# Side-chain choices in a minibinder for a staphylococcal IrrE-like protein

The target is an IrrE N-terminal-like domain-containing protein from Staphylococcus.

Target sequence: MYIEERVNKILLQLEEFNIDLNIDDIAKALDIIVVYNDHLSCYTQRKGHDLIYIKYDNSVEMWKTFTHELAHYFLHSTNQHIMPDMFNEKQEHEANKFSLLFRMPKDIIIENELYDERSLTSFFNEDYESARNRLKLLFNQMTGDVIW

Starting minibinder: NDDPDAVTRSRRMLLKLADGSRALREVEVIQSRKSIRVTIRGLPPDTPVNDVVDIGADVVDALKARGFDVKYDRIFTNRSAEAIELILAVEL

Predicted starting complex, target first:
């Protein structure tokens, strides 16, 4: 629940500053260096810079990757807790949820009545699995805490 | 490059390589009033990606030291069996 509040606040701020929702414009606004490469995707800090590494892929996959790493920038970069594997699993779960919500915001889904996978994939240019996962999350929120 | 005032030149730069050695490399620089693009070719193909990025960061730091107001930079690395190409796209 708090992750969605964070996502909605960030999206509102980007809109207020007229930042188009794409990799380069968001990264420019946040002073994040994007590193397109053949090897890996990650968020890291080096020599006083925030960096997001994006492994080359098609545009849909790179956008999904970017928003996943962007979650680490927003959620995990300032108050990192040192707990090896458990901490990493929680952080990755949060980043996946952040990415899904960021790419397919609830208010836009509701306003445009995008209540099936086909409408989500068409409207947001998303793959079927992401759309299915987004609907699962949306409908669980509407019916309360049935699944967590 | 869409800037009509862009100037292409080759420059020699001393780069710190992944093995800690320093090598003079010829780099292609395309410069306009709004942007700088630096292309470095022929880096060893087994160079770890973080070391390639550090080379790029050192070039950006050198630009800042020369008085450029770097507003945004993007890094592209392209690996082949023979070499790595590093491209810096710097917005001023």
């Amino acid at each position: 629940m708090y992750i969605e509040e964070r996502v909605n606040k960030i999206l509102l701020q980007l809109e207020e500053f007229n930042i188009d929702l794409n990799i380069d414009d968001i990264a420019k606004a946040l002073d994040i260096i994007v590193v397109y490469n053949d090897h890996l995707s990650c968020y890291t800090q080096r020599k006083g810079h925030d960096l997001i590494y994006i492994k080359y892929d098609n545009s849909v996959e790179m956008w999904k990757t970017f928003t996943h790493e962007l979650a680490h920038y927003f959620l995990h970069s300032t108050n990192q807790h040192i707990m090896p594997d458990m901490f990493n699993e929680k952080q990755e779960h949060e980043a996946n949820k952040f990415s899904l919500l960021f790419r397919m915001p609830k208010d836009i889904i509701i306003e445009n009545e995008l209540y099936d996978e086909r409408s989500l994939t068409s409207f947001f240019n998303e793959d079927y699995e992401s759309a299915r996962n987004r609907l699962k999350l949306l409908f669980n929120q509407m019916t309360g805490d049935v699944i967590w | 490059n869409d800037d009509p005032d862009a100037v292409t030149r080759s420059r020699r730069m001393l780069l710190k390589l992944a093995d800690g050695s320093r090598a003079l490399r010829e780099v292609e620089v395309i410069q306009s009033r709004k942007s700088i693009r630096v292309t470095i070719r022929g880096l060893p193909p087994d160079t770890p990606v973080n070391d390639v990025v550090d080379i790029g960061a050192d070039v950006v730091d050198a630009l800042k030291a020369r008085g450029f107001d770097v507003k945004y930079d993007r890094i592209f690395t392209n690996r082949s069996a023979e070499a790595i190409e590093l491209i810096l796209a710097v917005e001023l």

All structures and binding outcomes described here are computed, and none has been measured.

## Round 1: Asn50→Asp/Val53→Tyr

The starting design is our template. In its first helix, Asn50 hydrogen-bonds to target Tyr53, and Val53 rests against target Val35 and Tyr53. What happens with Asn50→Asp/Val53→Tyr?

Prediction: The variant ranks far worse, with no reliable binding pose. The ring may crowd a small space, or the charge may be unwelcome, but the two effects cannot be separated.

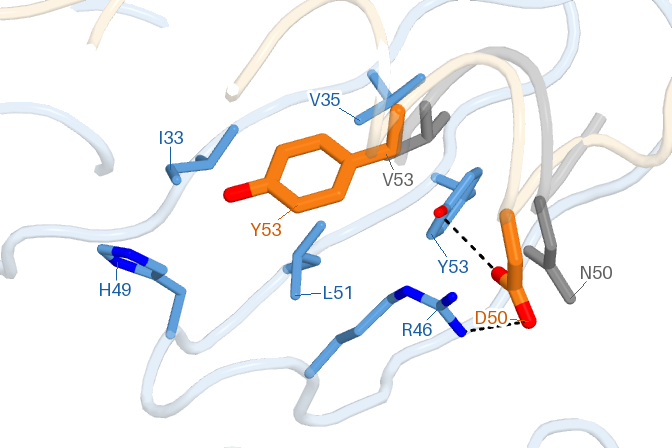
Asn50→Asp/Val53→Tyr, with old side chains in gray, new ones in orange, and target residues, including Val35, Arg46 and Tyr53, in blue. Throughout, dashed lines are the polar contacts of just the one model drawn; the description keeps to bonds found in a majority of the models.

## Round 2: Ile75→Tyr/Thr77→Arg

In the binder's fourth strand, Ile75 touches target Ile33 and Val35 and shares backbone hydrogen bonds with Val34 and Tyr36. Binder Thr77 makes backbone hydrogen bonds to target Tyr36 and Tyr56. How does Ile75→Tyr/Thr77→Arg fare?

Prediction: Predicted affinity decreases sharply, and the binder's placement becomes uncertain. The larger side chains may keep the paired strands apart.

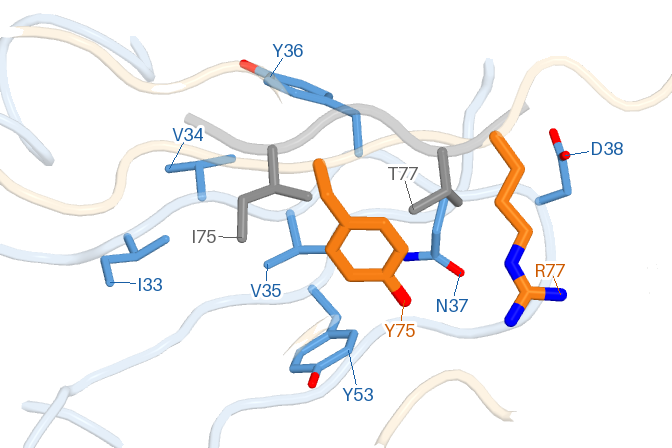
Ile75→Tyr/Thr77→Arg, overlaid on the template's pose along target Ile33 to Asp38.

## Round 3: Asp58→Asn/Tyr72→Arg

Asp58, in the binder's helix, forms a salt bridge with target Lys47, while Tyr72, in its fourth strand, lies against target Ala27 and Lys28. What follows from Asp58→Asn/Tyr72→Arg?

Prediction: The pair is predicted to be severely damaging, and no convincing complex emerges. Both mutations make the binder more positive near a target lysine, so either could be responsible.

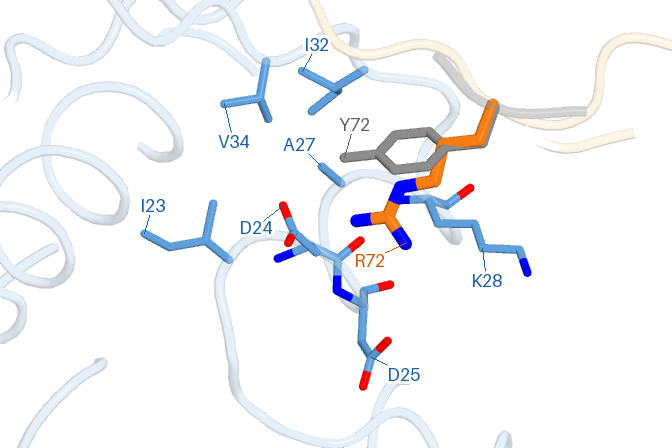
Tyr72→Arg, placed on the template's pose near target Asp24, Ala27 and Lys28.

## Round 4: Arg79→Leu

Further along that strand, binder Arg79 makes a backbone hydrogen bond to target Asp38. What does Arg79→Leu do?

Prediction: It ranks far below the template and has no dependable pose. A backbone bond alone does not explain this, though arginine's charge may suit the acidic Asp38.

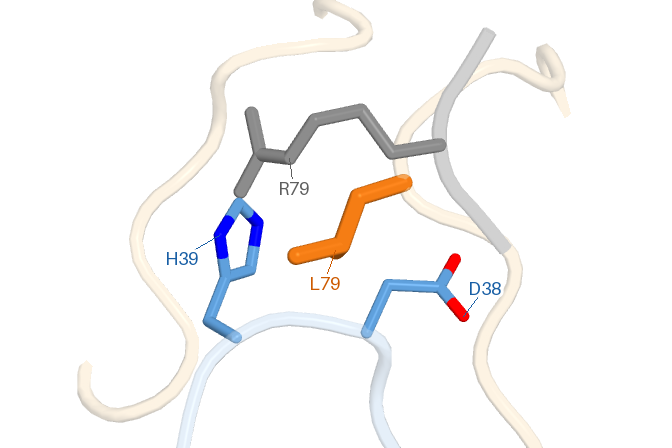
Arg79→Leu beside target Asp38 and His39.

## Round 5: Ile75→Leu/Arg79→Ile

Binder Ile75 sits against target Ile33 and Val35, and binder Arg79 bonds to target Asp38. Where would you rank Ile75→Leu/Arg79→Ile?

Prediction: Far worse, with the binding arrangement unresolved. Losing the arginine might be enough, as in round 4, so we cannot judge leucine at position 75.

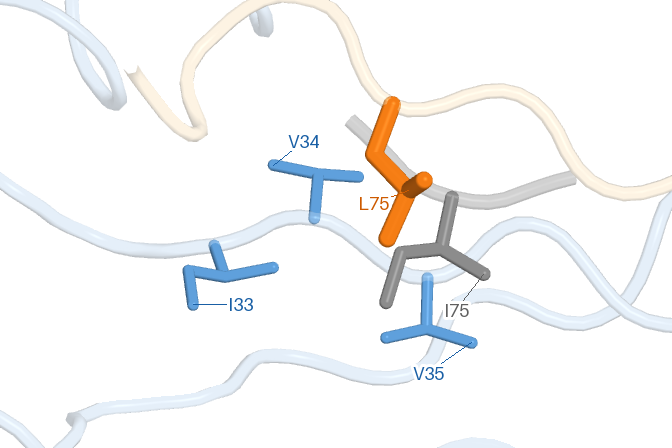
Ile75→Leu, superimposed on the template's pose beside target Ile33, Val34 and Val35.

## Round 6: Ile75→Lys

Ile75→Lys puts a flexible, positive side chain where the binder meets target Ile33 and Val35. What is the effect?

Prediction: There is a large decrease in predicted affinity, and the binder finds no clear seat. Burying a charge against hydrophobic neighbours is probably costly.

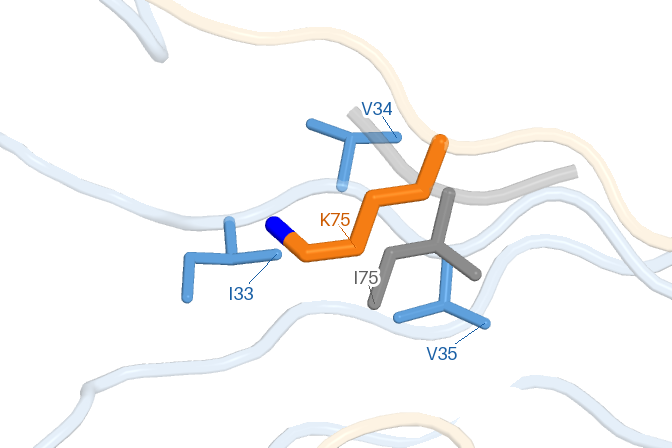
Ile75→Lys, laid over the template's pose next to target Ile33 to Val35.

## Round 7: Phe76→Trp

Phe76, in the binder's fourth strand, leans on target Tyr36. How does the larger aromatic of Phe76→Trp compare?

Prediction: Tryptophan is predicted to be highly damaging, leaving the pose in doubt. Both residues are aromatic, so size or shape is the likely difficulty.

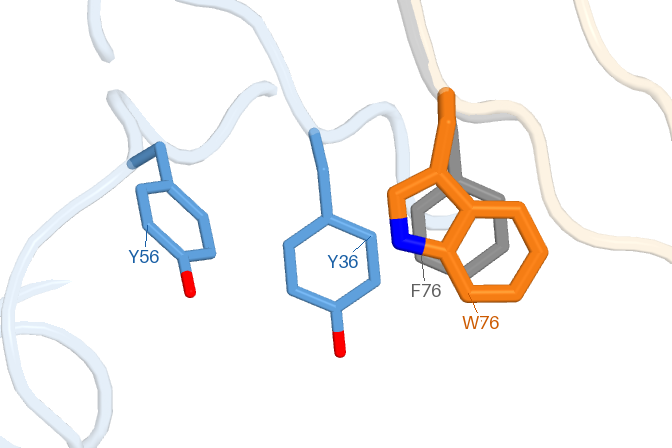
Phe76→Trp with target Tyr36 and Tyr56.

## Round 8: Asn50→Asp/Arg74→Thr

Binder Asn50 hydrogen-bonds to target Tyr53, and binder Arg74, in the fourth strand, forms a salt bridge with target Asp24. What do you expect of Asn50→Asp/Arg74→Thr?

Prediction: This variant ranks much worse and cannot be placed reliably. Sharing Asn50→Asp with round 1 makes that mutation a suspect, but neither round isolates it.

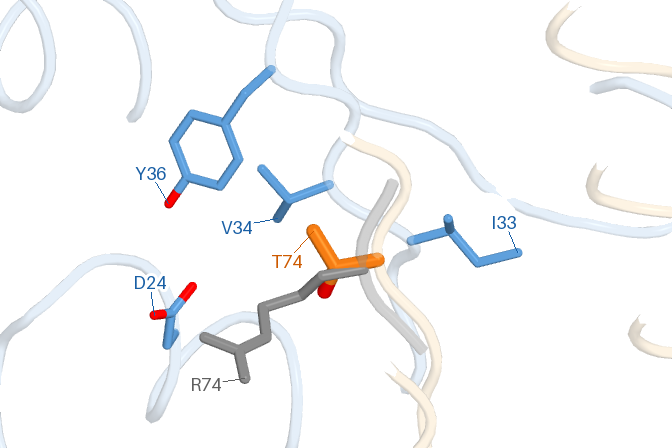
Arg74→Thr, overlaid on the template's pose near target Asp24, Val34 and Tyr36.

## Round 9: Asp58→Tyr/Arg79→Tyr

Binder Asp58 pairs with target Lys47, and binder Arg79 contacts target Asp38. What if both become aromatic, through Asp58→Tyr/Arg79→Tyr?

Prediction: The design ranks worse, without a trustworthy pose. Each tyrosine removes a charge complementary to the target, which may explain the decline.

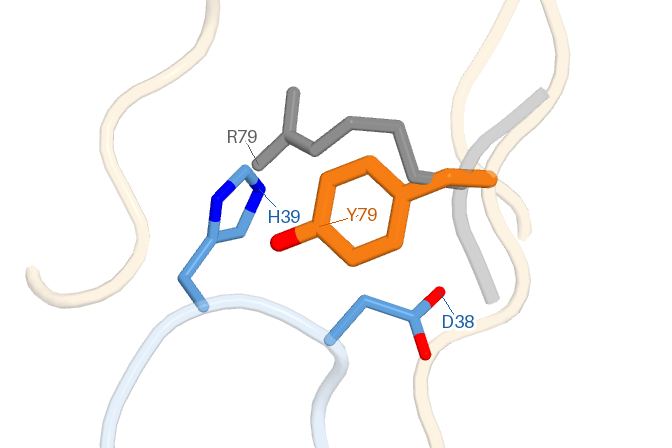
Arg79→Tyr next to target Asp38 and His39.

## Round 10: Ile75→Glu

With Ile75→Glu, the binder side chain touching target Ile33 and Val35 becomes negative. How does it rank?

Prediction: It ranks far worse, and no well-defined complex results. Since lysine fares similarly, this patch appears to disfavor charge of either sign.

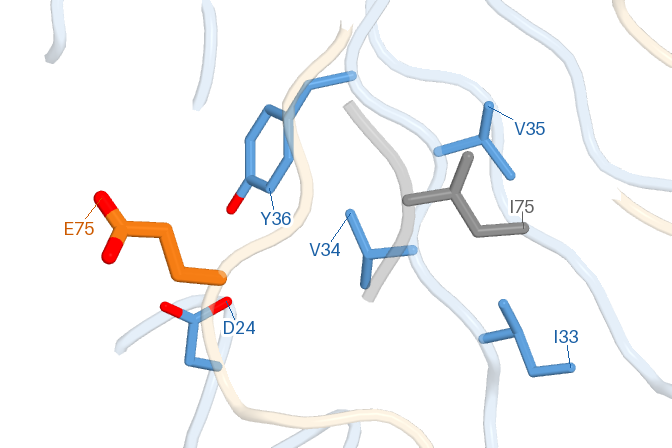
Ile75→Glu, set on the template's pose alongside target Ile33 to Tyr36.

## Round 11: Phe76→Val/Arg79→Met

Binder Phe76 touches target Tyr36, and binder Arg79 bonds to target Asp38. What comes of Phe76→Val/Arg79→Met?

Prediction: Predicted affinity decreases steeply, and the docking is uncertain. The lost aromatic contact, the lost positive charge, or both may account for it.

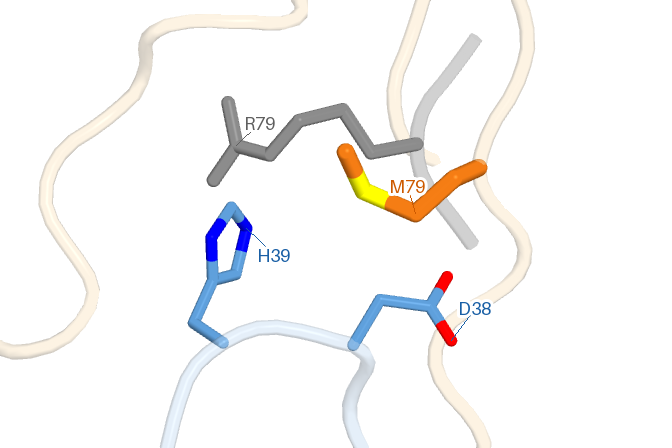
Arg79→Met near target Asp38 and His39.

## Round 12: Asp54→Trp

In the binder's helix, Asp54 forms a salt bridge with target Arg46. Aromatic rings can also interact with arginine, so what does Asp54→Trp bring?

Prediction: The mutation is predicted to be very damaging, with no credible pose. The bulky ring apparently cannot stand in for the charge pair.

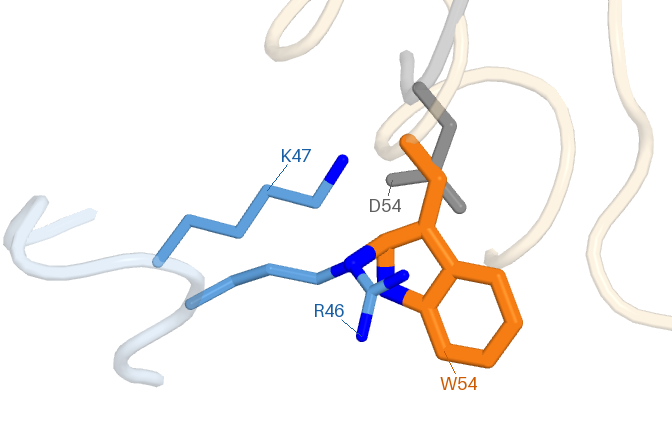
Asp54→Trp with target Arg46 and Lys47.

## Round 13: Thr77→Val

Binder Thr77 makes backbone hydrogen bonds to target Tyr36 and Tyr56. Thr77→Val exchanges its hydroxyl for a methyl group. Does that matter?

Prediction: The variant ranks better and becomes the template. Val77 keeps the backbone pairing with target Tyr36 and now nestles against Asn37. Its bond to target Tyr56 lapses, as does binder Val49's contact with target His39. Valine probably preserves the branched shape that suits a strand while offering more nonpolar surface.

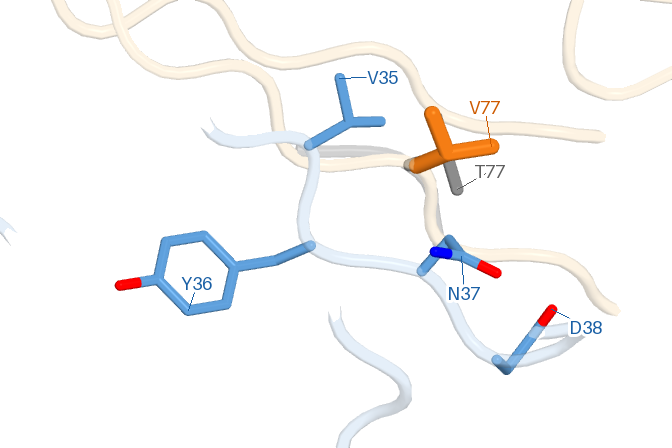
Thr77→Val beside target Val35, Tyr36, Asn37 and Asp38.

## Round 14: Asp61→Asn/Asp73→Val

Asp61, in the binder's helix, has no steady target contact, and Asp73, in its fourth strand, only grazes target Ile33 and Val34. What would Asp61→Asn/Asp73→Val change?

Prediction: Predicted affinity increases greatly, and both mutations join the template. Asn61 hydrogen-bonds to the backbone of target Lys47 and to His49, which it also rests against. Val73 contacts target Ile33 and forms a backbone hydrogen bond with Val34, extending the strand pairing.

Elsewhere, binder Asn50, Ala57 and Tyr72 gain packing against target Tyr53, Lys47 and Val34, respectively, while binder Arg74 loses its contact and salt bridge with target Asp24. Removing the two charges may let helix and strand settle closer, but neither mutation can take the credit alone.

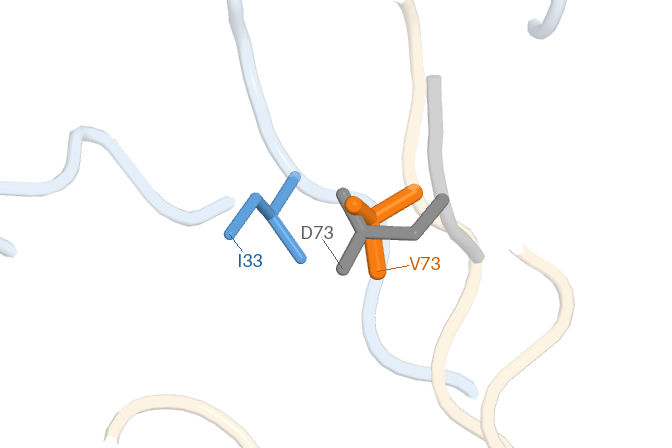
Asp73→Val next to target Ile33.

## Round 15: Lys71→Gly/Asn78→Tyr

In the binder's fourth strand, Lys71 just brushes target Lys28, and Asn78 hydrogen-bonds to target Tyr56. Where does Lys71→Gly/Asn78→Tyr land?

Prediction: The pair is predicted to be tolerated, ranking about the same, and is not carried forward. Tyr78 lies against target Tyr56, and binder Val77 gains a backbone bond to that residue, while binder Glu91 loses its packing with target Lys28. Gains and losses may cancel.

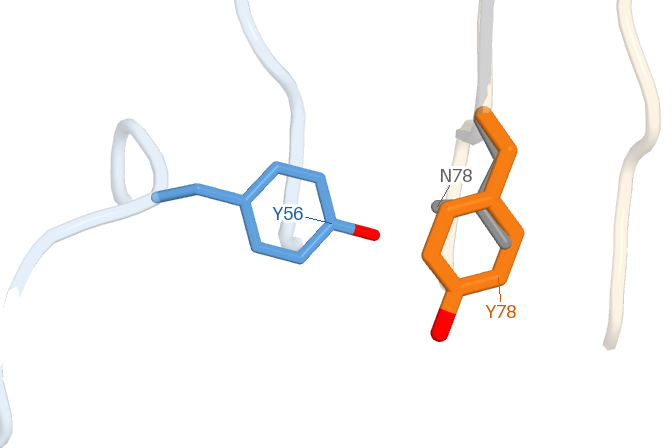
Asn78→Tyr with target Tyr56.

## Round 16: Arg25→Val/Ala81→Pro

Neither Arg25, in the binder's second strand, nor Ala81, in one of its loops, steadily touches the target. What do you expect from Arg25→Val/Ala81→Pro?

Prediction: Together they are predicted to be advantageous, and the template takes both. Neither new residue holds a target contact, so contacts do not explain the gain. Valine favors strands and proline stiffens loops, so either might steady the fold.

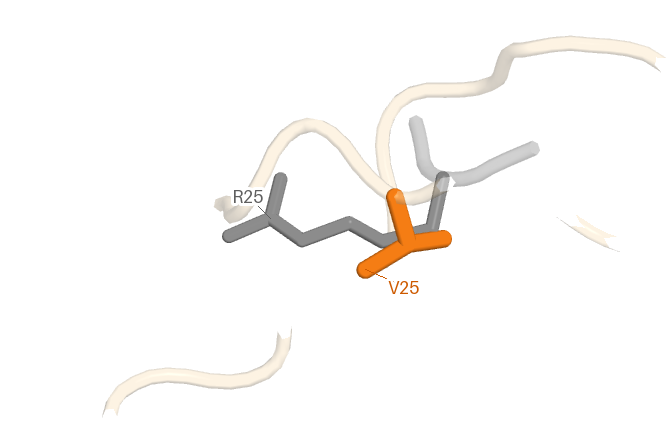
Arg25→Val, with no target residue near enough to be drawn.

## Round 17: Asp54→Ser/Tyr72→Trp

Binder Asp54 now touches target Lys47 as well as bridging to Arg46. Binder Tyr72 hydrogen-bonds to target Asp24 and lies against it, Ala27, Lys28 and Val34. How does Asp54→Ser/Tyr72→Trp compare?

Prediction: It ranks far worse and lacks a reliable pose, so the template stands. Serine cannot form the salt bridge, and tryptophan is bulkier than tyrosine and lacks its hydroxyl. Either change could be the cause.

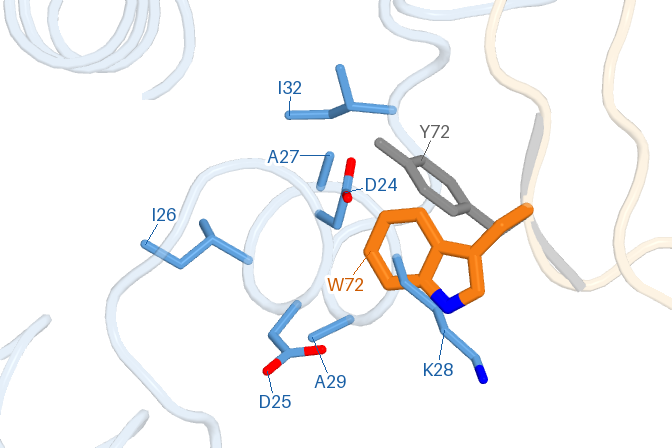
Tyr72→Trp, overlaid on the template's pose near target Asp24, Ala27 and Lys28.

## What this target wants from a binder

The best design is the round 16 template, which carries Arg25→Val/Asp61→Asn/Asp73→Val/Thr77→Val/Ala81→Pro and ranks far better than the start.

Final sequence: NDDPDAVTRSRRMLLKLADGSRALVEVEVIQSRKSIRVTIRGLPPDTPVNDVVDIGADVVNALKARGFDVKYVRIFVNRSPEAIELILAVEL

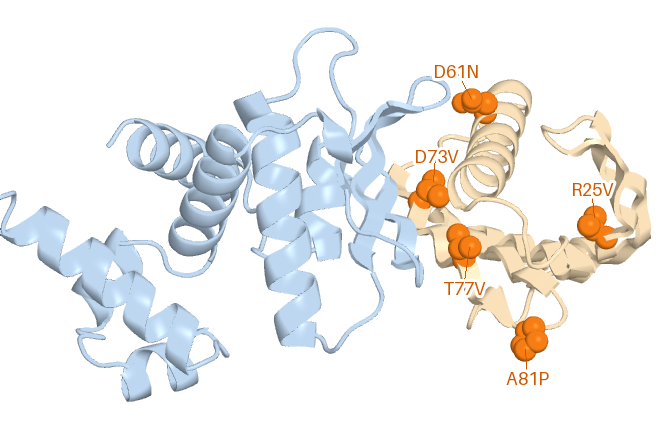
The final complex, with the target in pale blue, the binder in pale orange, and side chains that differ from the start as orange spheres.

The predictions favor a binder strand whose backbone pairs with target Val34 and Tyr36, using branched, nonpolar residues at binder positions 73, 75 and 77. Around these, binder Tyr72 covers the target helix at Asp24, Ala27 and Lys28, and binder Phe76 meets target Tyr36.

The binder's helix supplies the other face. Its Val49 and Val53 offer compact hydrophobic surface to target Tyr53, while its neutral amides, Asn50 and Asn61, hydrogen-bond to target Tyr53 and His49, respectively. Complementary charges complete the final model, with binder Asp54, Asp58, Arg79 and Glu91 bridging to target Arg46, Lys47, Asp38 and Lys28, in that order.

Single mutations argue against a charge at binder position 75, tryptophan at 54 or 76, and leucine at 79. Warnings about positions 50, 53, 58, 72 and 74 rest on paired mutations and are less certain. Positions 71 and 78 appear more permissive. Overall, the predictions favor keeping the strand pairing snug and nonpolar, matching the surrounding charges, and considering residues away from the interface too.